Interviewer: This site pairs an exposed strand edge, whose backbone needs hydrogen-bond partners, with a greasy helical surface bordered by arginines. How does a 93-residue minibinder satisfy both? The target is the N-terminal part of a MaoC-like dehydratase domain-containing protein from Actinomycetes.

Target: MTATLEHVKSLAGTPLPGGELVIEPHENAILEHAVRAPDSDSELAHPIWFSVISLRCLGVSVDELCEMAGKTEQDTLLFGQCVIDQREPLVVGARYRVEAKITTTGSRTTRDGSRLDNLDVRTDLAAEDGTVAGSVTATYLFKRGAGR

Starting binder: MADLTITLERDPERNRTTISFDYDDDHADPFDALDPDTIEALLIVAVRLFQADGGGDRFRYRVVPGNPEDDEPFGEAAERVLEYLLRRRAARQ

Structure prediction before any mutation:
């Protein structure tokens, strides 16, 4: 049941359902407090919302993503990185639509001999008028356990 | 060594922010069962640590090995993020 390198490679280019989200003012206030944002009276949302929207609006659960990646109980899910490319600031109260795709995959061997697979998931965020706000690439890591 | 190194790097020319998590190759793994809330929490912790640092375009934070509970800035950030998650769940829908 351990995912093959061919299976991991085959996931590259797979579209995900995506989603949409409204940046609610009260949630932005709570999030700004959590990240210790500098004081701001701006109508602009904190940039971390790029990451938040990208995680919430894939259209699949993390469990479903793990199933796609062939994760077994011997495997470990790790989160590797989040790359935010901002074109426009996000606006409090605005709705964003998300297109999501597994863009690239990879595999390497770690120093301890374990296979480490990655899925890079790209989300593109657009405002209601179609303006692209930016993109986020999130890297999910699957450290394969000894087993099958 | 360290179980986790957190890096935040700004590239102002591209308006790019990269938040990275580097794990030791060792056996220990701090996150055995990630879900969207846990990944979101990890990113919020990283940003909170960065904001407290007041640094420029590059930030690096190494969680102290062997005793992460005694890492005061990391522990404080984790507590704030737990409060955020609880408040968000109470307010969601």

Designer: The binder's second strand pairs with that edge, while its two helices cover the adjoining surface. All structures and binding effects here come from computational prediction, not laboratory measurement.

Interviewer: Do the binder mutations I19→E + L42→W raise, lower or preserve binding?

Designer: They lower predicted binding sharply, leaving no reliable pose. Originally, strand residue I19 pairs with the backbone of target C82, and L42 in the first helix grazes target F79. A buried charge or an oversized ring may disrupt the fold. The starting design remains the current lead.

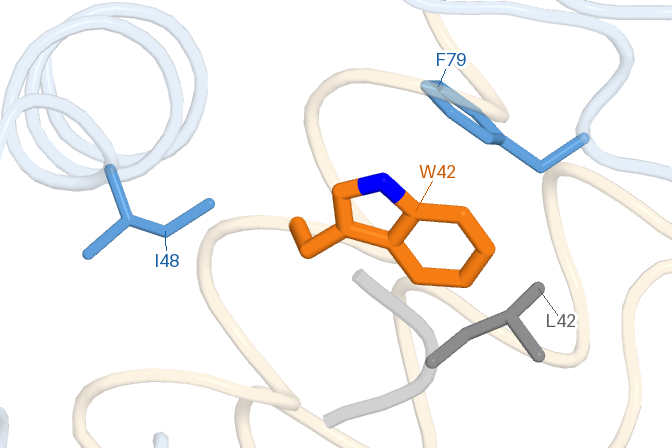
L42→W is overlaid on the earlier pose near target I48 and F79, with the old side chain gray, the new one orange and target residues blue. Each close-up shows one of several predicted models, with close polar atoms joined by dashes; the description keeps to bonds found in a majority of the models.

Interviewer: Should D25→S + E40→Q + L42→Y + Q51→L be avoided?

Designer: Yes, predicted binding drops. In the first helix, Q40 trades a salt bridge with target R56 for hydrogen bonds to target S51 and V52, L51 cannot hydrogen-bond to target H46, and Y42 finds no lasting partner. Loop residue S25 loses the bonds to target R111 and K143. Any of these could contribute.

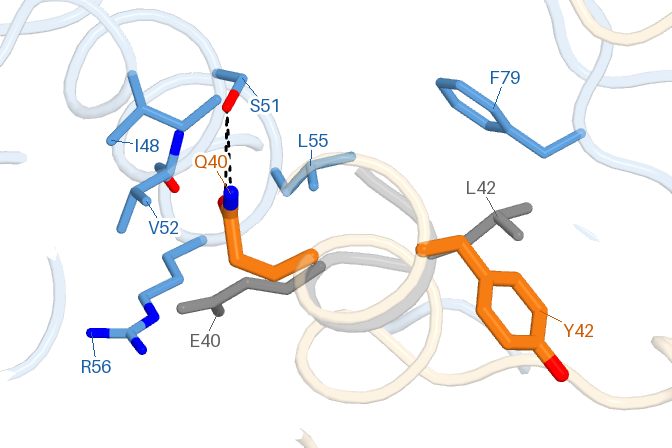
E40→Q + L42→Y appear with target S51, V52, R56 and F79.

Interviewer: Is F21→M + D25→E + I39→E + V47→I likely to be harmful?

Designer: Yes, it is predicted to harm binding. M21 keeps the strand pairing and E25 gains a salt bridge to target R108, but I47 loses target V35. Helix residue I39 rests against target L55, F79 and Y140, whereas E39 keeps only F79. A carboxylate in that hydrophobic patch is plausibly costly.

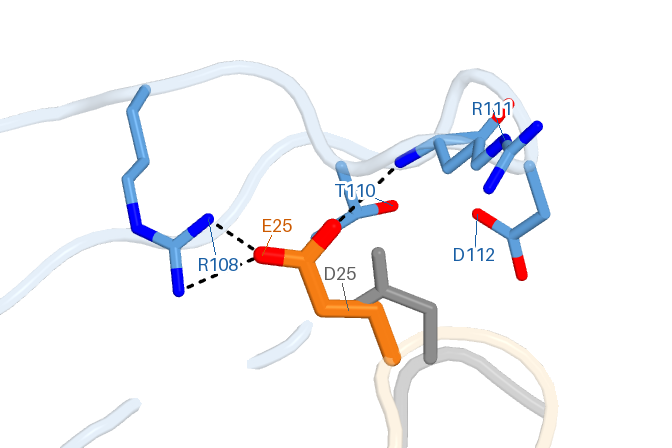
D25→E appears with target R108, T110, R111 and D112.

Interviewer: Before I order R16→Q + T17→S + D26→L + R88→E, does it hurt binding?

Designer: No, it is predicted to be essentially neutral, so the current lead stays. Q16 replaces a salt bridge to target D85 with a hydrogen bond, S17 keeps its backbone pairing with target I84, and L26 has no stable contact. In the second helix, E88 leaves target E27 and R56 for I30. These exchanges may balance.

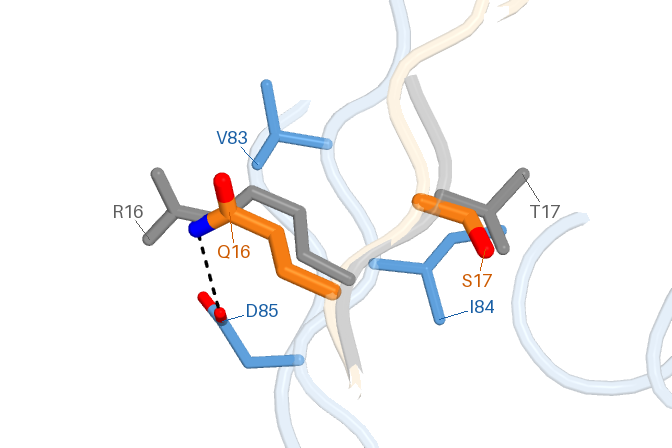
R16→Q + T17→S appear with target V83, I84 and D85.

Interviewer: Pick the word for T17→I + P36→R: stronger or weaker?

Designer: Stronger, in the prediction, and this candidate becomes the current lead. I17 keeps the backbone pairing with target I84 and adds side-chain packing there, as suits a hydrophobic, strand-favoring residue. In the first helix, binder R36 lies against target L55 and R56, where proline met target V62. Neither mutation is tested alone.

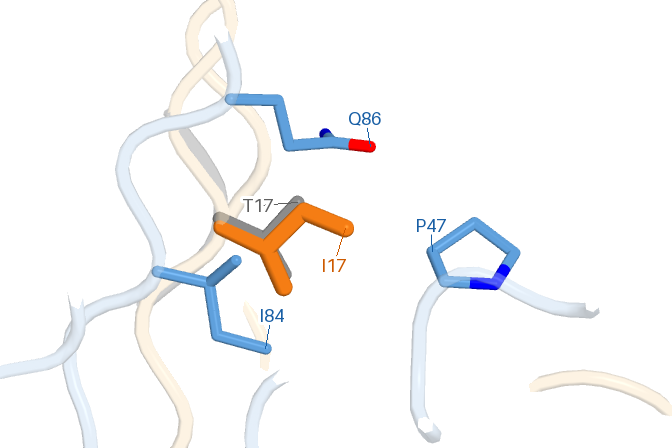
T17→I appears with target P47, I84 and Q86.

Interviewer: Does I44→L + A91→L raise, lower or preserve binding?

Designer: It raises predicted binding, and both mutations carry forward. L44 keeps target L31 and V35 while exchanging A34 for I48. In the second helix, L91 settles against target H26, which alanine only brushed. Better hydrophobic fit may outweigh the lost polar links from binder Q51 to target H46 and binder R92 to target E27.

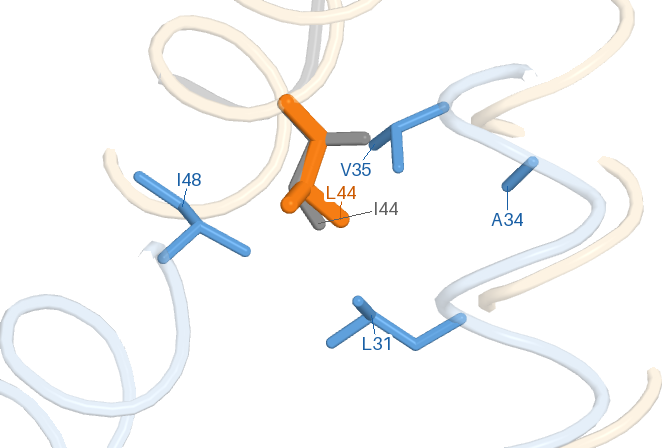
I44→L appears with target L31, A34, V35 and I48.

Interviewer: Should I avoid R48→Y + R80→A?

Designer: Not necessarily; it is modelled as neutral and is not kept. Y48 still lies against target V35 and R36. It gives up arginine's hydrogen bonding to the target backbone but removes a positive charge near target R36, perhaps an even trade. Binder position 80 stays marginal, and binder E76 loses its salt bridge to target R36.

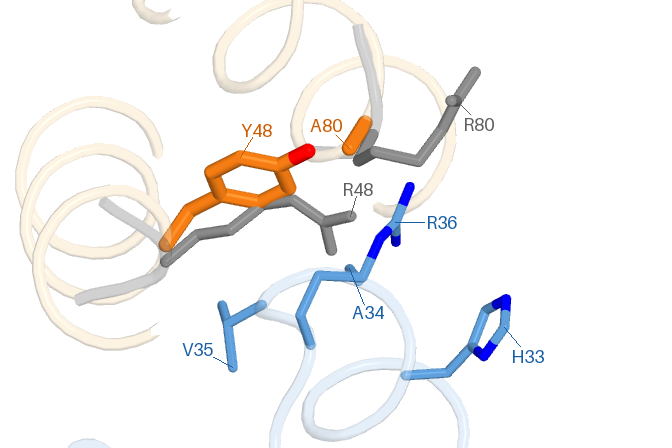
R48→Y + R80→A appear with target H33, A34, V35 and R36.

Interviewer: Is D25→E + D26→E + A33→P + R36→T likely to do harm?

Designer: No, predicted binding is about the same, and the current lead stands. E25 preserves the hydrogen bonds to target R111 and K143, while binder loop positions 26 and 33 remain unengaged. T36 meets target L55 and R56 as arginine did, suggesting that this contact needs no positive charge.

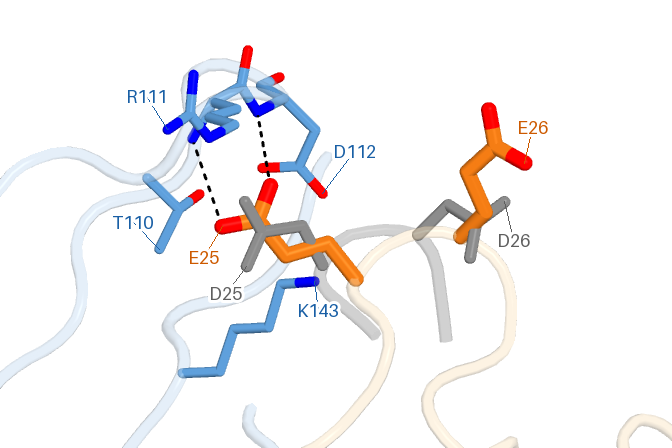
D25→E + D26→E appear with target T110, R111, D112 and K143.

Interviewer: Before R36→Q + Q51→R goes on the order sheet, does it hurt?

Designer: No, the computed effect is neutral, so neither is adopted. Q36 lets go of target R56 but hydrogen-bonds to the backbone of target L55. R51 adds a bond to the backbone of target R36 and reaches target P38. Such polar bonds may merely replace those made with water.

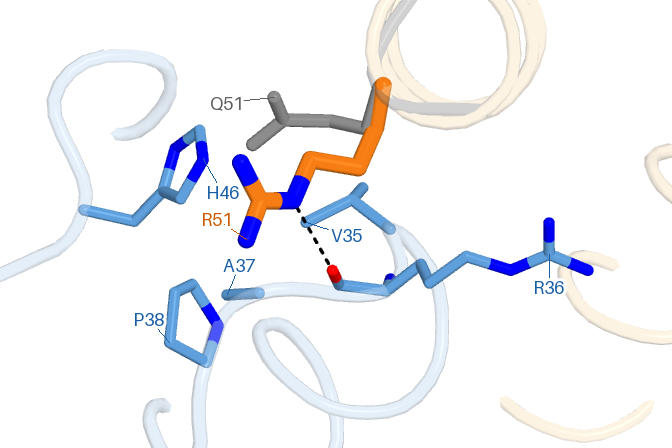
Q51→R appears with target R36, P38 and H46.

Interviewer: Stronger or weaker with E40→R + E76→G?

Designer: Weaker, by prediction. Both mutations remove salt bridges: binder E40 to target R56, and binder E76 to target R36. R40 only skims target V52 and L55, and G76 has no steady partner. The target's arginines appear to favor acidic neighbors, though glycine may also loosen the second helix.

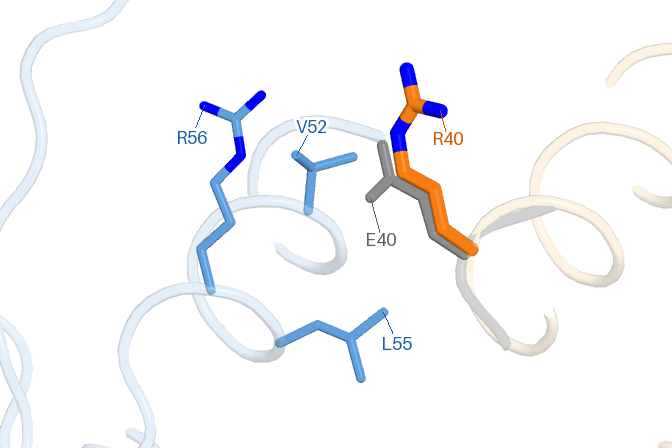
E40→R appears with target V52, L55 and R56.

Interviewer: Does F21→Y + I39→L + E40→F + R48→V raise, lower or preserve binding?

Designer: It lowers predicted binding greatly. Y21 and L39 retain their predecessors' partners. F40 lies against target R56 but cannot form the salt bridge, and V48 keeps only target V35, losing the hydrogen bonds to target H33 and A34. Binder Y84 also loses its bond to target R56. The lost polar pairing may matter, but no mutation is isolated.

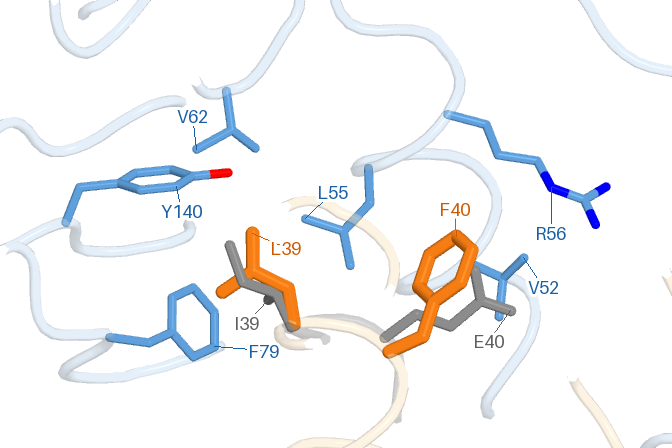
I39→L + E40→F appear with target L55, R56, F79 and Y140.

Interviewer: Should S20→P + F21→M be avoided?

Designer: Yes, predicted binding falls steeply, with no trustworthy pose. In the current lead, S20 hydrogen-bonds to target Q81, while F21 covers target F79 and pairs with target G80. Proline lacks an amide hydrogen and fits strands poorly, so it may distort this segment.

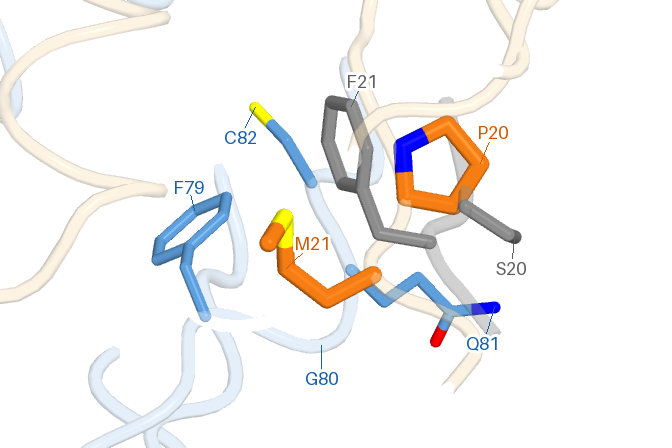
S20→P + F21→M are overlaid on the earlier pose beside target F79, G80, Q81 and C82.

Interviewer: Is R36→G + L43→Q likely to be harmful?

Designer: No, it is expected to be neutral, leaving the current lead in place. G36 gives up target L55 and R56, suggesting that the side chain there contributes little. Q43 keeps leucine's contacts with target F79 and C82 and hydrogen-bonds to target S51, which may offset burying a polar group.

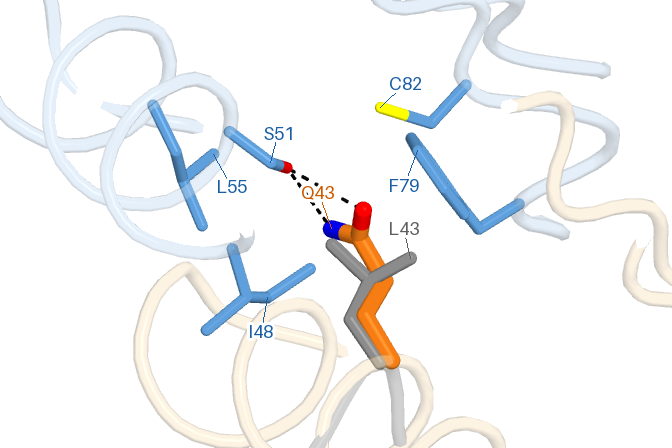
L43→Q appears with target S51, F79 and C82.

Interviewer: Before I order S20→L + D26→F, does binding suffer?

Designer: No, modelled binding is about equal, and neither carries forward. L20 exchanges a hydrogen bond with target Q81 for packing. Previously unengaged, binder position 26 now meets target L78 and bonds through its backbone to target K143, but binder D25 loses its bonds to target R111 and K143. The loop seems simply to shift its grip.

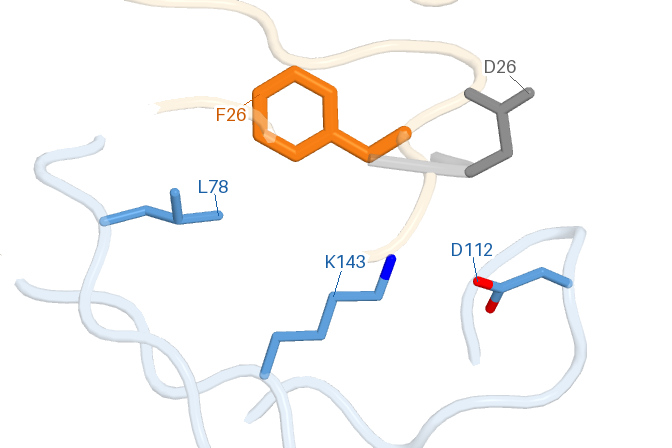
D26→F appears with target L78, D112 and K143.

Interviewer: Which word fits D3→A + S20→T + A33→V + R80→A: stronger or weaker?

Designer: Stronger, as predicted, making this candidate the current lead. Where alanine had no lasting contact, V33 nestles against target L77 and L78 and pairs backbone to backbone with L77. T20 keeps the bond to target Q81, A3 stays off the interface, and A80 remains marginal. Anchoring the loop is a plausible explanation, though the gain belongs to the whole set.

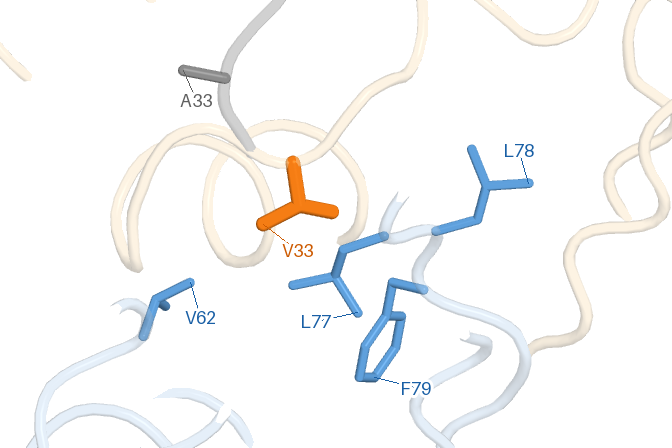
A33→V appears with target L77, L78 and F79, with the old binder overlaid on the new pose.

Interviewer: Does F21→M + D35→E + I39→V + L43→F raise, lower or preserve binding?

Designer: It lowers computed binding severely. M21 keeps its backbone pairing but no longer packs against target G80, V39 loses target Y140, and E35 remains peripheral. F43 adds target I48, S51 and L55 to leucine's contacts. Those additions do not explain a fall, though the larger ring might crowd the interface.

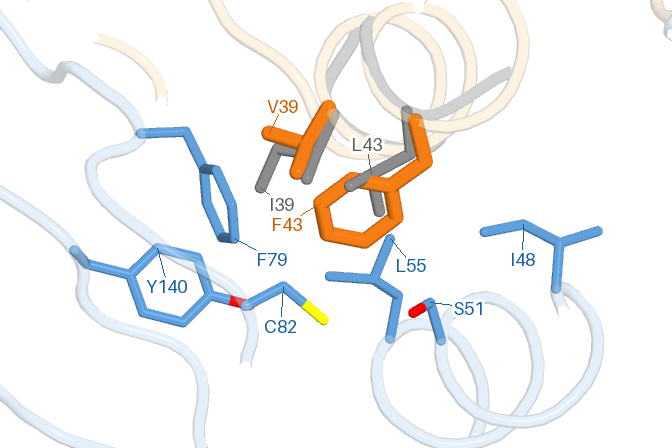
I39→V + L43→F appear with target I48, L55, F79 and Y140.

Interviewer: Should V47→T + R48→Y be avoided?

Designer: Yes, predicted binding drops. T47 keeps target V35 but loses I48, and Y48 loses the hydrogen bond to target A34. Because R48→Y is neutral alongside R80→A in an earlier candidate, suspicion falls on threonine's hydroxyl entering a hydrophobic spot.

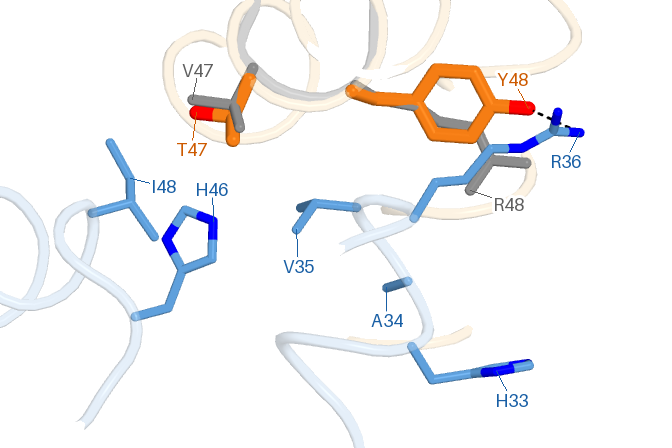
V47→T + R48→Y appear with target A34, V35, R36 and I48.

Interviewer: Is F21→P + V33→I + V47→F + R48→L likely to be harmful?

Designer: Yes, the predicted harm is large. P21 loses the backbone hydrogen bond to target G80, and L48 loses the bond to target A34. I33 extends to target F79 and F47 to target H46, but the extra packing apparently cannot compensate. Interrupted strand pairing is a likely contributor.

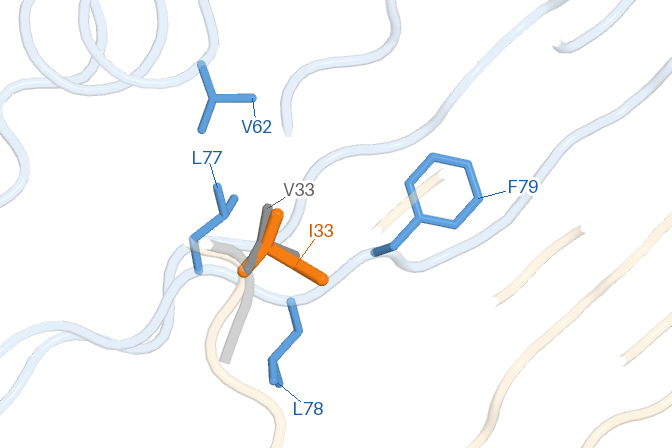
V33→I appears with target V62, L77, L78 and F79.

Interviewer: Which candidate is best overall?

Designer: The one carrying D3→A + T17→I + S20→T + A33→V + P36→R + I44→L + R80→A + A91→L. It is predicted to bind far better than the start, with a confidently modelled interface.

Final binder: MAALTITLERDPERNRITITFDYDDDHADPFDVLDRDTIEALLLVAVRLFQADGGGDRFRYRVVPGNPEDDEPFGEAAEAVLEYLLRRRALRQ

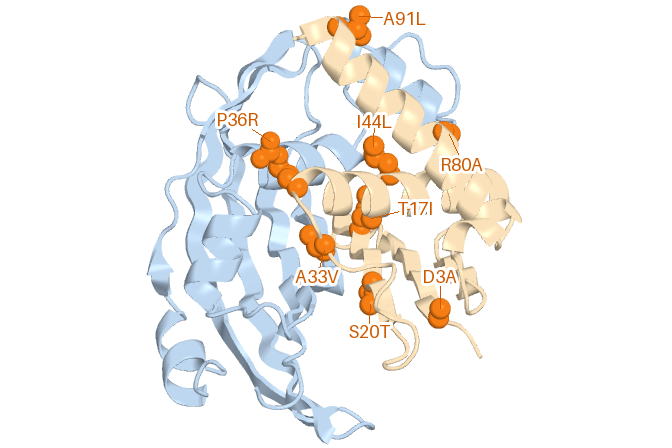
The final complex shows the target in pale blue and the binder in pale orange, with side chains that differ from the start as orange spheres.

Interviewer: What does this target want from a binder?

Designer: The predictions favor an unbroken strand, with binder positions 15, 17, 19 and 21 pairing with target Q86, I84, C82 and G80. They favor aliphatic side chains on the hydrophobic patches: I17 on target I84, V33 on target L77 and L78, I39 on target L55, F79 and Y140, L44 and V47 on target V35 and I48, and L91 on target H26. Binder F21 and Y23 supply aromatic cover for target F79, while acidic E40 and E76 answer target R56 and R36. Binder positions 26 and 36 tolerate variety.

Since the mutations come in groups, individual preferences remain inferences. Still, the predictions disfavor candidates with proline in the pairing strand, charge at binder 19 or 39, a replacement for binder F21 or V47, aromatic bulk at binder 42 or 43, or no acid at binder 40.